Scientist: The target is a pyrin domain-containing protein from Percomorphaceae, possibly a single domain of it, and the binder is a nanobody.

Target: LGSPDLVNILDDITDEEFKTFKWNLKNERFRDIEPIKVNQLSKAERCDAVDLMVQKYDMDGAVQVMESIFKKINRNDLACTSFNLFERLTFR

Starting nanobody: QVQLVESGGGVVQPGRSLRLSCAASGSTDDIKAMGWYRQAPGKQRELVASINILRDTTNYADSVKGRFTISRDNSKNTMYLQMNSLKPEDTAVYYCYAYVDVIEDDDNYYTEPYWGQGTQVTVSS

Predicted complex (target, then binder):
Amino acid sequence: LGSPDLVNILDDITDEEFKTFKWNLKNERFRDIEPIKVNQLSKAERCDAVDLMVQKYDMDGAVQVMESIFKKINRNDLACTSFNLFERLTFR
Amino acid sequence: QVQLVESGGGVVQPGRSLRLSCAASGSTDDIKAMGWYRQAPGKQRELVASINILRDTTNYADSVKGRFTISRDNSKNTMYLQMNSLKPEDTAVYYCYAYVDVIEDDDNYYTEPYWGQGTQVTVSS
Repeated sequence: LGSPDLVNILDDITDEEFKTFKWNLKNERFRDIEPIKVNQLSKAERCDAVDLMVQKYDMDGAVQVMESIFKKINRNDLACTSFNLFERLTFR
Repeated sequence: QVQLVESGGGVVQPGRSLRLSCAASGSTDDIKAMGWYRQAPGKQRELVASINILRDTTNYADSVKGRFTISRDNSKNTMYLQMNSLKPEDTAVYYCYAYVDVIEDDDNYYTEPYWGQGTQVTVSS
């Protein structure tokens, strides 16, 4: 369980959805942590975005943030996938 | 804050059934998922069964599929695990757990796990 698993989830969204994902990511409110800055995200590909999320929030937080954003962009199927990964991290 | 209390464990012979209960109290409106895990001595924790409340879906470990059924009483904040055709390999302490969305203020949210004290299930001849 790690960063490649998160990239695989992001591979299931379109480039247009990924732009919206990044917009939500720069506005993300998680545990009073300052959001990832827009200049870091503007040119980020999916793997870069995952690296930034794990660096900012650690693995557990990155998966929770991913779930939250997928709910916001109406991809509840991927929000569920993200939560299942979070459960696996809890019991690893 | 959520408190979880398990009950229903015991000692039974192989092939028999038990029904575990998990009563949730406190801030139960924010529970997004509930389930059971188990841990036998010297072994890692194993996720047994879960309910995702928002998606209304269930998930089971392969080792218990077809034998165990998880359910929830919506009116009582109580979750159940019906365990049929019990085997010695099912011997463990069973813990219920809940994942709760915690929203402390506009800028601070996260999901927090809670679990109970556990109930012993022993399957032996």

Where is the site?

Colleague: It spans a target loop, E28 to R31, and a helical surface that includes Q64, E87 and the aromatic F83, F86 and F91. The nanobody's CDR3 reaches both, helped on the helices by CDR1 and the framework. Numbering is sequential along each chain. All structures and binding effects here are computed, not measured.

Scientist: Each variant is compared with its parent, the best design so far. What does Y109→E + T111→N in CDR3 do?

Colleague: It ranks worse. In the parent, Y109 lies along the target loop and hydrogen-bonds to target E28 and S68, while T111 touches target F86. Glutamate would put a negative charge near the acidic target E28, but the variant has no reliable placement, and the two effects cannot be separated.

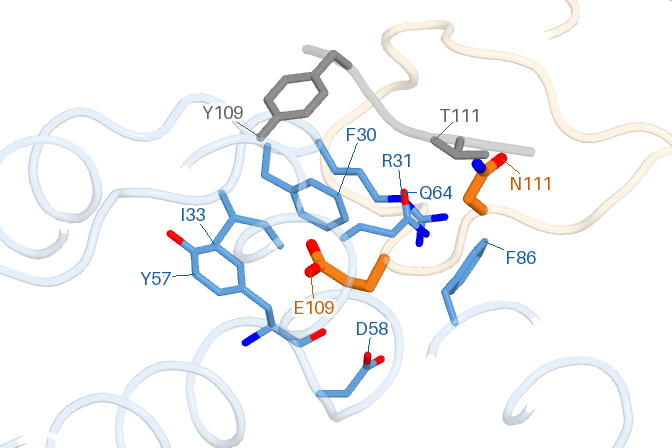
Y109→E + T111→N overlaid on the parent's pose near target F30, Q64 and F86, with old side chains gray, new ones orange and target residues blue. The close-ups each come from a single predicted structure, whose polar contacts are dashed; the text goes by what most predictions agree on, which may be fewer bonds.

Scientist: And Y110→H + T111→L?

Colleague: This pair is predicted to bind worse. The parent's Y110, also in CDR3, rests on target F30 and R31, and its T111 backbone hydrogen-bonds to target Q64. Histidine offers a smaller ring, but where the replacements sit is uncertain.

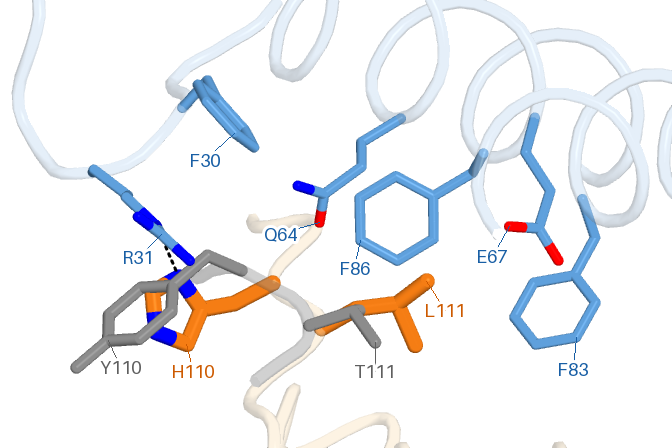
Y110→H + T111→L near target F30, R31, Q64 and F86.

Scientist: What about T111→L + P113→R?

Colleague: It also ranks worse. P113, in CDR3, has no persistent target contact to lose, and the variant's pose is too uncertain to explain the result.

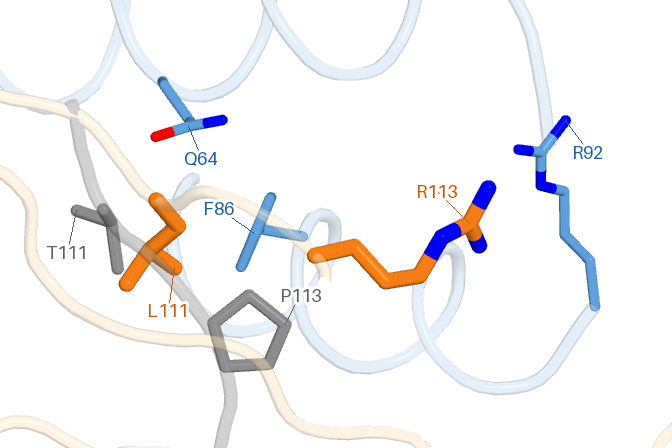
T111→L + P113→R near target Q64, F86 and R92.

Scientist: How does Y99→I + P113→R fare?

Colleague: It ranks far better and becomes the parent. In CDR3, I99 keeps the tyrosine's packing against target F83, F86 and E87 but gives up T90. R113 now packs against and hydrogen-bonds to target T90 and F86, the latter through its backbone, and forms a salt bridge with target D60. The smaller isoleucine may make room for arginine, though the gain belongs to the pair.

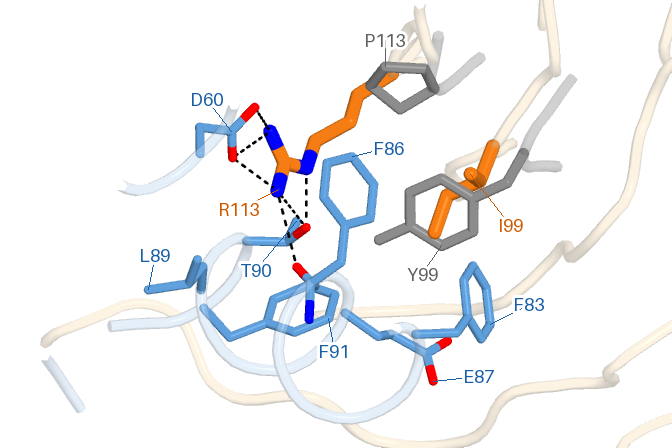
Y99→I + P113→R near target D60, F83, F86 and T90.

Scientist: What happens with R113→V?

Colleague: Predicted binding is worse. Valine touches target F91, and some contacts shift elsewhere, but the arginine's hydrogen bonds and its salt bridge to target D60 disappear. That suggests reach and charge matter here.

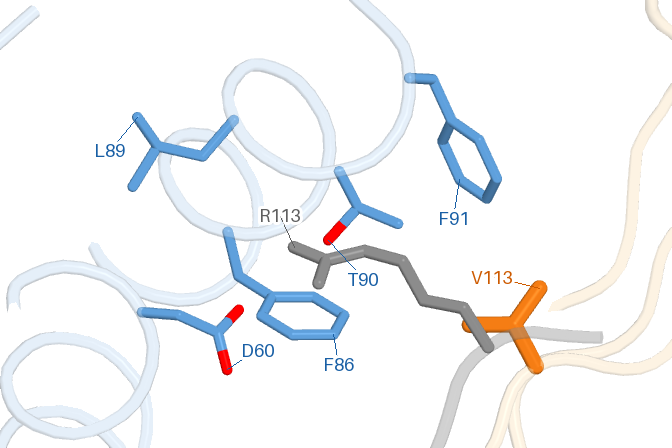
R113→V near target D60, F86, T90 and F91.

Scientist: And R55→K + Y109→A?

Colleague: That ranks far worse, with no dependable pose. R55, in CDR2, touches target C80 in the parent, and lysine preserves its charge. Alanine lacks the ring that Y109 spreads across the target loop, a plausible cost, although this variant does not isolate it.

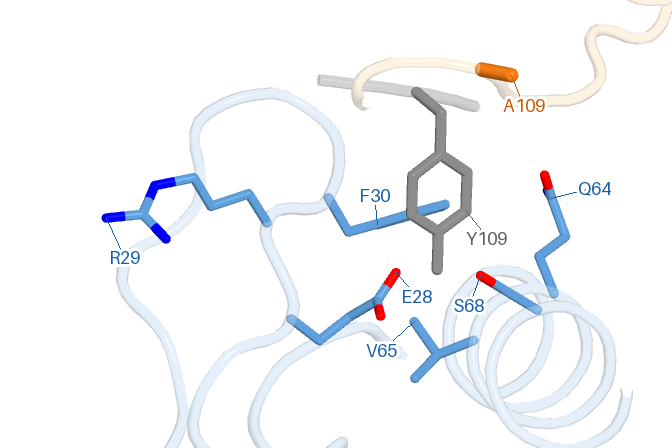
Y109→A near target E28, R29, F30 and S68.

Scientist: What about I99→Y + R113→Q?

Colleague: The variant is predicted to bind far worse and cannot be placed confidently. It restores bulk beside target F83 and F86 while removing the charge that pairs with target D60. Either could contribute.

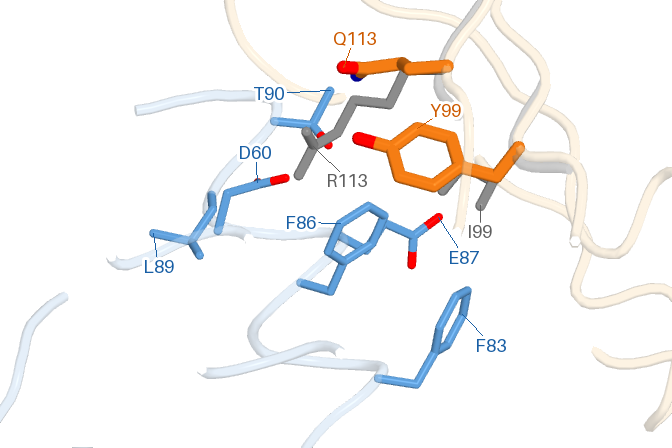
I99→Y + R113→Q overlaid on the parent's pose near target D60, F83 and F86.

Scientist: What does A33→Y + Y97→H do?

Colleague: It ranks far worse. The parent's A33, in CDR1, sits against target F83, while Y97, in CDR3, hydrogen-bonds to target E87 and touches F91. Crowding at the first and lost reach at the second are possible, but there is no trustworthy pose to check.

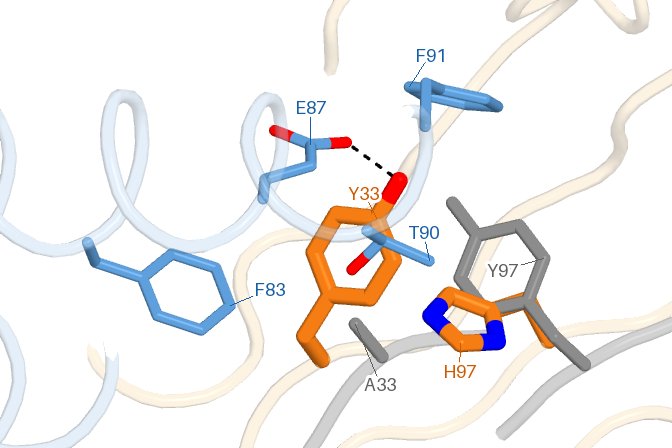
A33→Y + Y97→H near target F83, E87 and F91.

Scientist: And N108→S in CDR3?

Colleague: It ranks better and is carried forward. Asparagine hydrogen-bonds to target D32, whereas serine lies against target R31. The binder's Y109 also loses its hydrogen bond to target S68. A smaller residue may fit the loop more easily, but the contacts alone do not explain the gain.

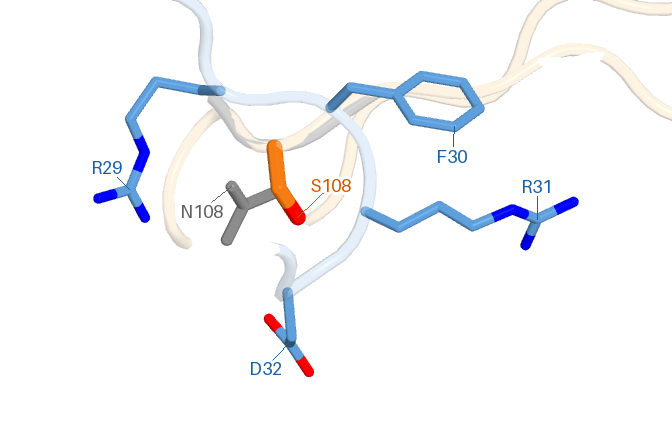
N108→S near target R29, R31 and D32.

Scientist: How about Y110→D + R113→M?

Colleague: It ranks far worse, with no settled pose. These substitutions remove both the ring against target F30 and R31 and the charge facing target D60, so they may weaken the hold on loop and helices at once.

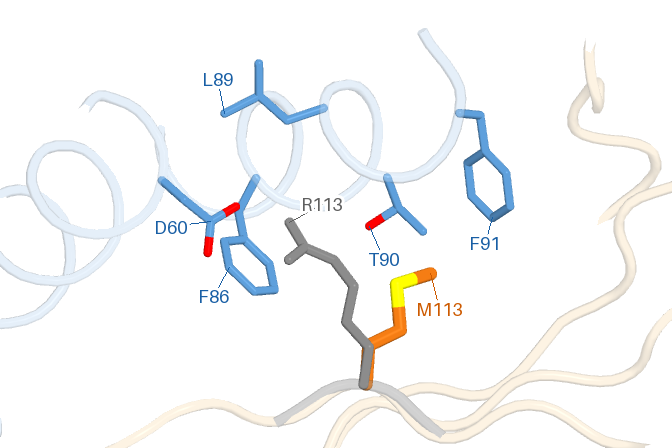
R113→M overlaid on the parent's pose near target D60, F86 and T90.

Scientist: And Y109→P?

Colleague: Predicted binding is far worse. Tyrosine hydrogen-bonds to target E28 and pairs its backbone with those of target R29 and R31. Proline only grazes target F30, and the binder's D106 loses its salt bridge to target R29. Having neither an aromatic ring nor a backbone NH, proline probably disrupts both packing and pairing.

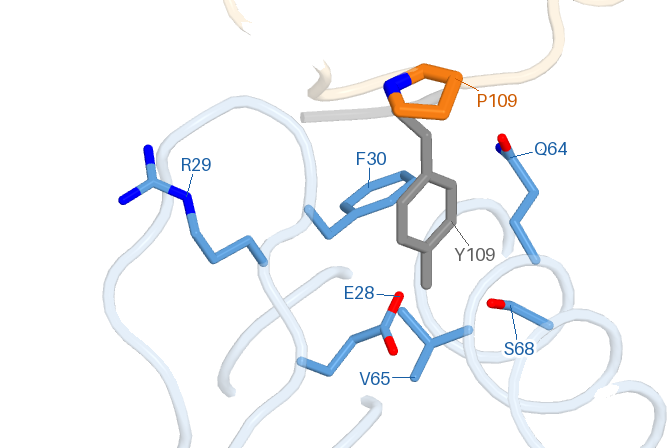
Y109→P near target E28, R29, F30 and S68.

Scientist: What about R113→I?

Colleague: It ranks worse. Isoleucine still covers target F86 and T90 but cannot make the arginine's hydrogen bonds or salt bridge. New contacts elsewhere, including a salt bridge from binder D101 to target K71, apparently do not compensate.

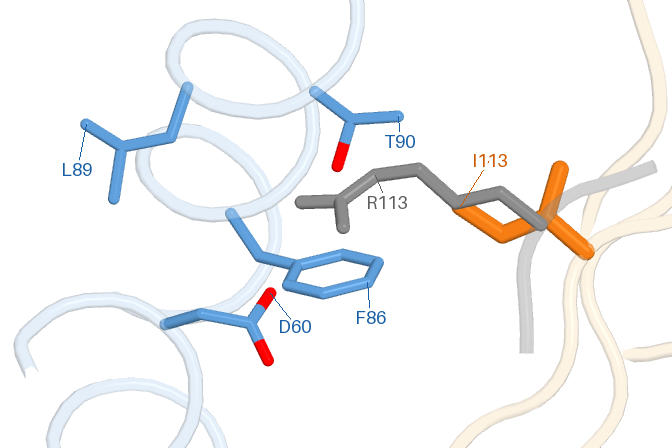
R113→I near target D60, F86 and T90.

Scientist: And T111→I?

Colleague: This ranks far worse. Threonine sits against target Q64 and F86, with its backbone hydrogen-bonded to that glutamine. Isoleucine is bulkier and lacks the hydroxyl, but the variant's placement is uncertain, leaving the cause open.

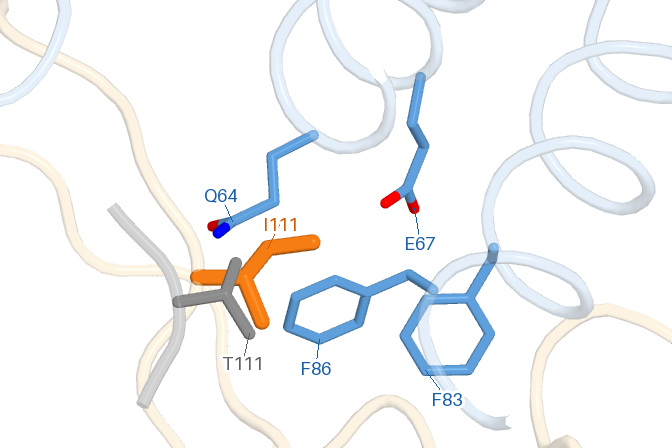
T111→I near target Q64, F83 and F86.

Scientist: How does R55→E + T111→L fare?

Colleague: It is predicted to bind better, and both substitutions pass into the new parent. E55 gives up the arginine's contacts with target N76 and C80 and finds no lasting partner. L111 keeps the threonine's contacts and adds target F83. Branching farther from the backbone than isoleucine may help leucine fit against these aromatic rings. Neither substitution is tested alone, however, and L111 also appears in earlier losing pairs, so any benefit may depend on context.

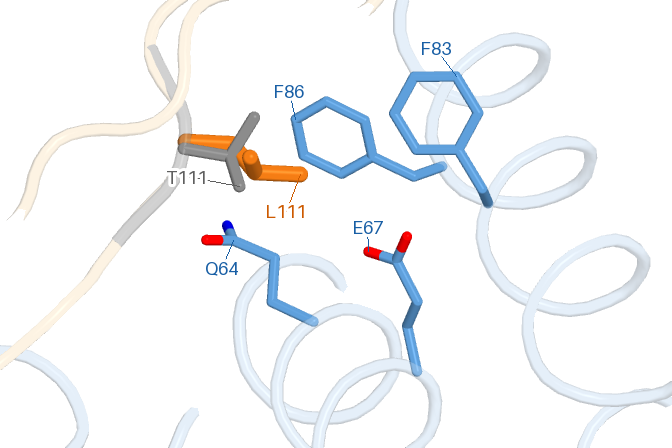
T111→L near target Q64, F83 and F86.

Scientist: What about K32→R + S108→N?

Colleague: It ranks worse. In CDR1, arginine keeps the lysine's salt bridge to target E67, its packing against target F83 and its closeness to the like-charged target K71. N108 only skims the loop, where serine rests on target R29 and R31. Binder D106 also loses its bonds to target R29, and binder Y109 its hydrogen bond to target E28, suggesting that the cost lies along the loop.

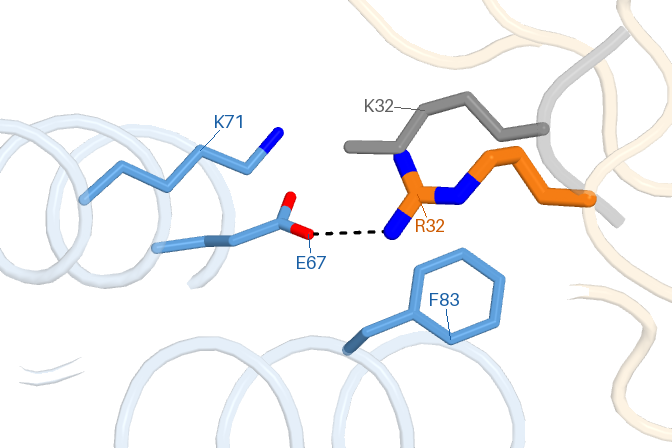
K32→R near target E67, K71 and F83.

Scientist: And S108→N + Y110→H?

Colleague: Predicted binding is far worse. H110 still meets target F30 and R31, and N108 hydrogen-bonds to target D32 and the R31 backbone. However, binder K32 loses its salt bridge to target E67, and binder D106 its backbone bond to target R29. The effects seem to spread beyond the substituted positions.

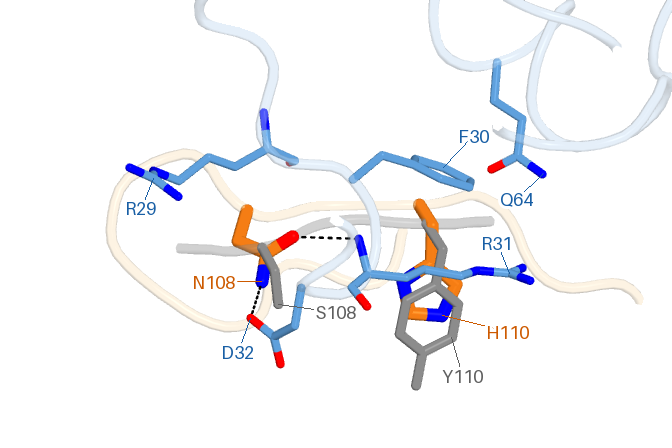
S108→N + Y110→H near target R29, F30, R31 and D32.

Scientist: What happens with A33→S + S108→R?

Colleague: The pair ranks worse. S33 stays against target F83 and adds a hydrogen bond to target E87, while R108 forms a salt bridge with target D32. But binder Y109 loses its contacts with target E28 and its backbone pairing with target R29. Disturbing that tyrosine may cost more than the new polar contacts provide.

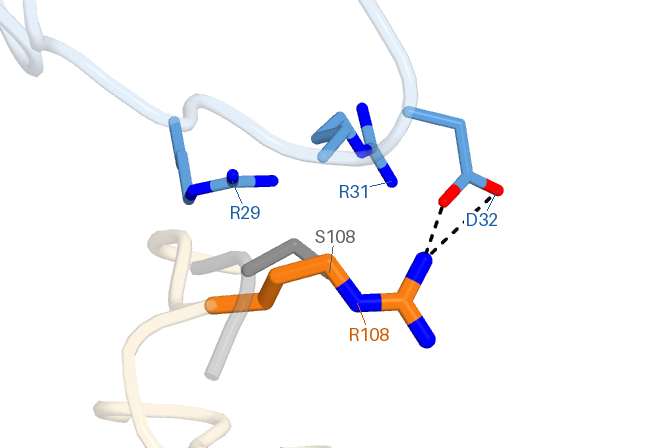
S108→R near target R29, R31 and D32.

Scientist: What does S108→N do alone?

Colleague: It ranks far worse. Asparagine trades the serine's packing against target R29 and R31 for hydrogen bonds to target D32. Once more, binder D106 loses its bonds to target R29, and binder Y109 its bond to target E28. Serine may let these neighbors sit better.

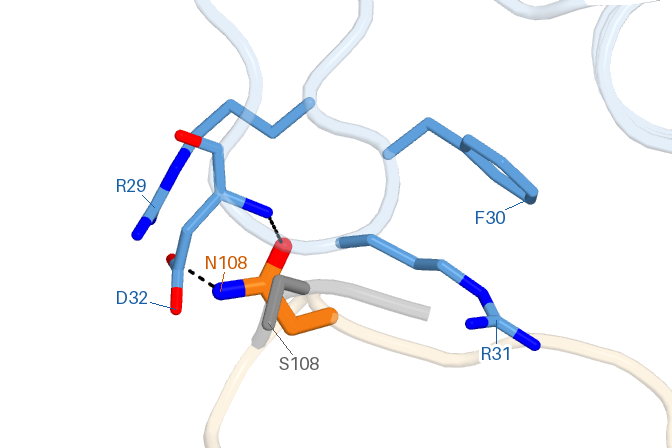
S108→N near target R29, R31 and D32.

Scientist: Which design is best overall?

Colleague: The one carrying R55→E + Y99→I + N108→S + T111→L + P113→R. It ranks far better than the starting nanobody, and its interface is predicted with confidence.

Final nanobody: QVQLVESGGGVVQPGRSLRLSCAASGSTDDIKAMGWYRQAPGKQRELVASINILEDTTNYADSVKGRFTISRDNSKNTMYLQMNSLKPEDTAVYYCYAIVDVIEDDDSYYLERYWGQGTQVTVSS

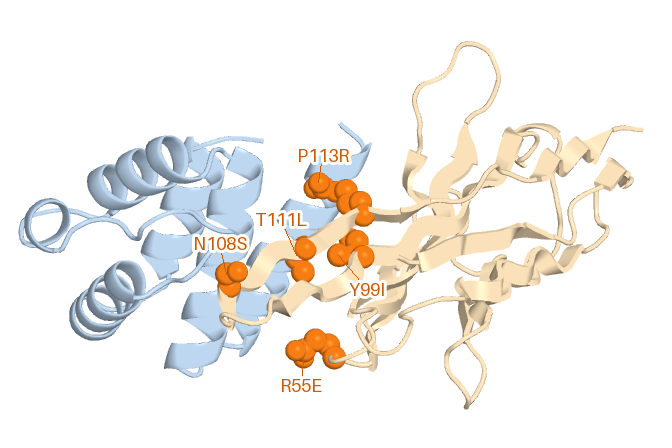
The whole final complex, with the target pale blue, the binder pale orange and the side chains that differ from the start as orange spheres.

Scientist: So what does this target want from a binder?

Colleague: On the helices, the predictions favor aliphatic side chains against target F83 and F86, supplied by binder I99 and L111, though each arrives with a partner substitution. Binder position 113 does best with arginine, which combines packing and hydrogen bonds with a charge that reaches target D60. Around these, binder K32 pairs with target E67, the small binder A33 meets target F83, and binder Y37, L47 and Y97 cover target F91.

Along the target loop, the predictions favor tyrosines at binder positions 109 and 110, with the backbone of 109 free to pair, and a small serine at 108, which appears to leave binder D106 and Y109 well seated. They argue against proline at binder position 109, isoleucine at 111, valine or isoleucine at 113, and larger residues at 108 that gain bonds to target D32 while contacts with target E28 and R29 slip away.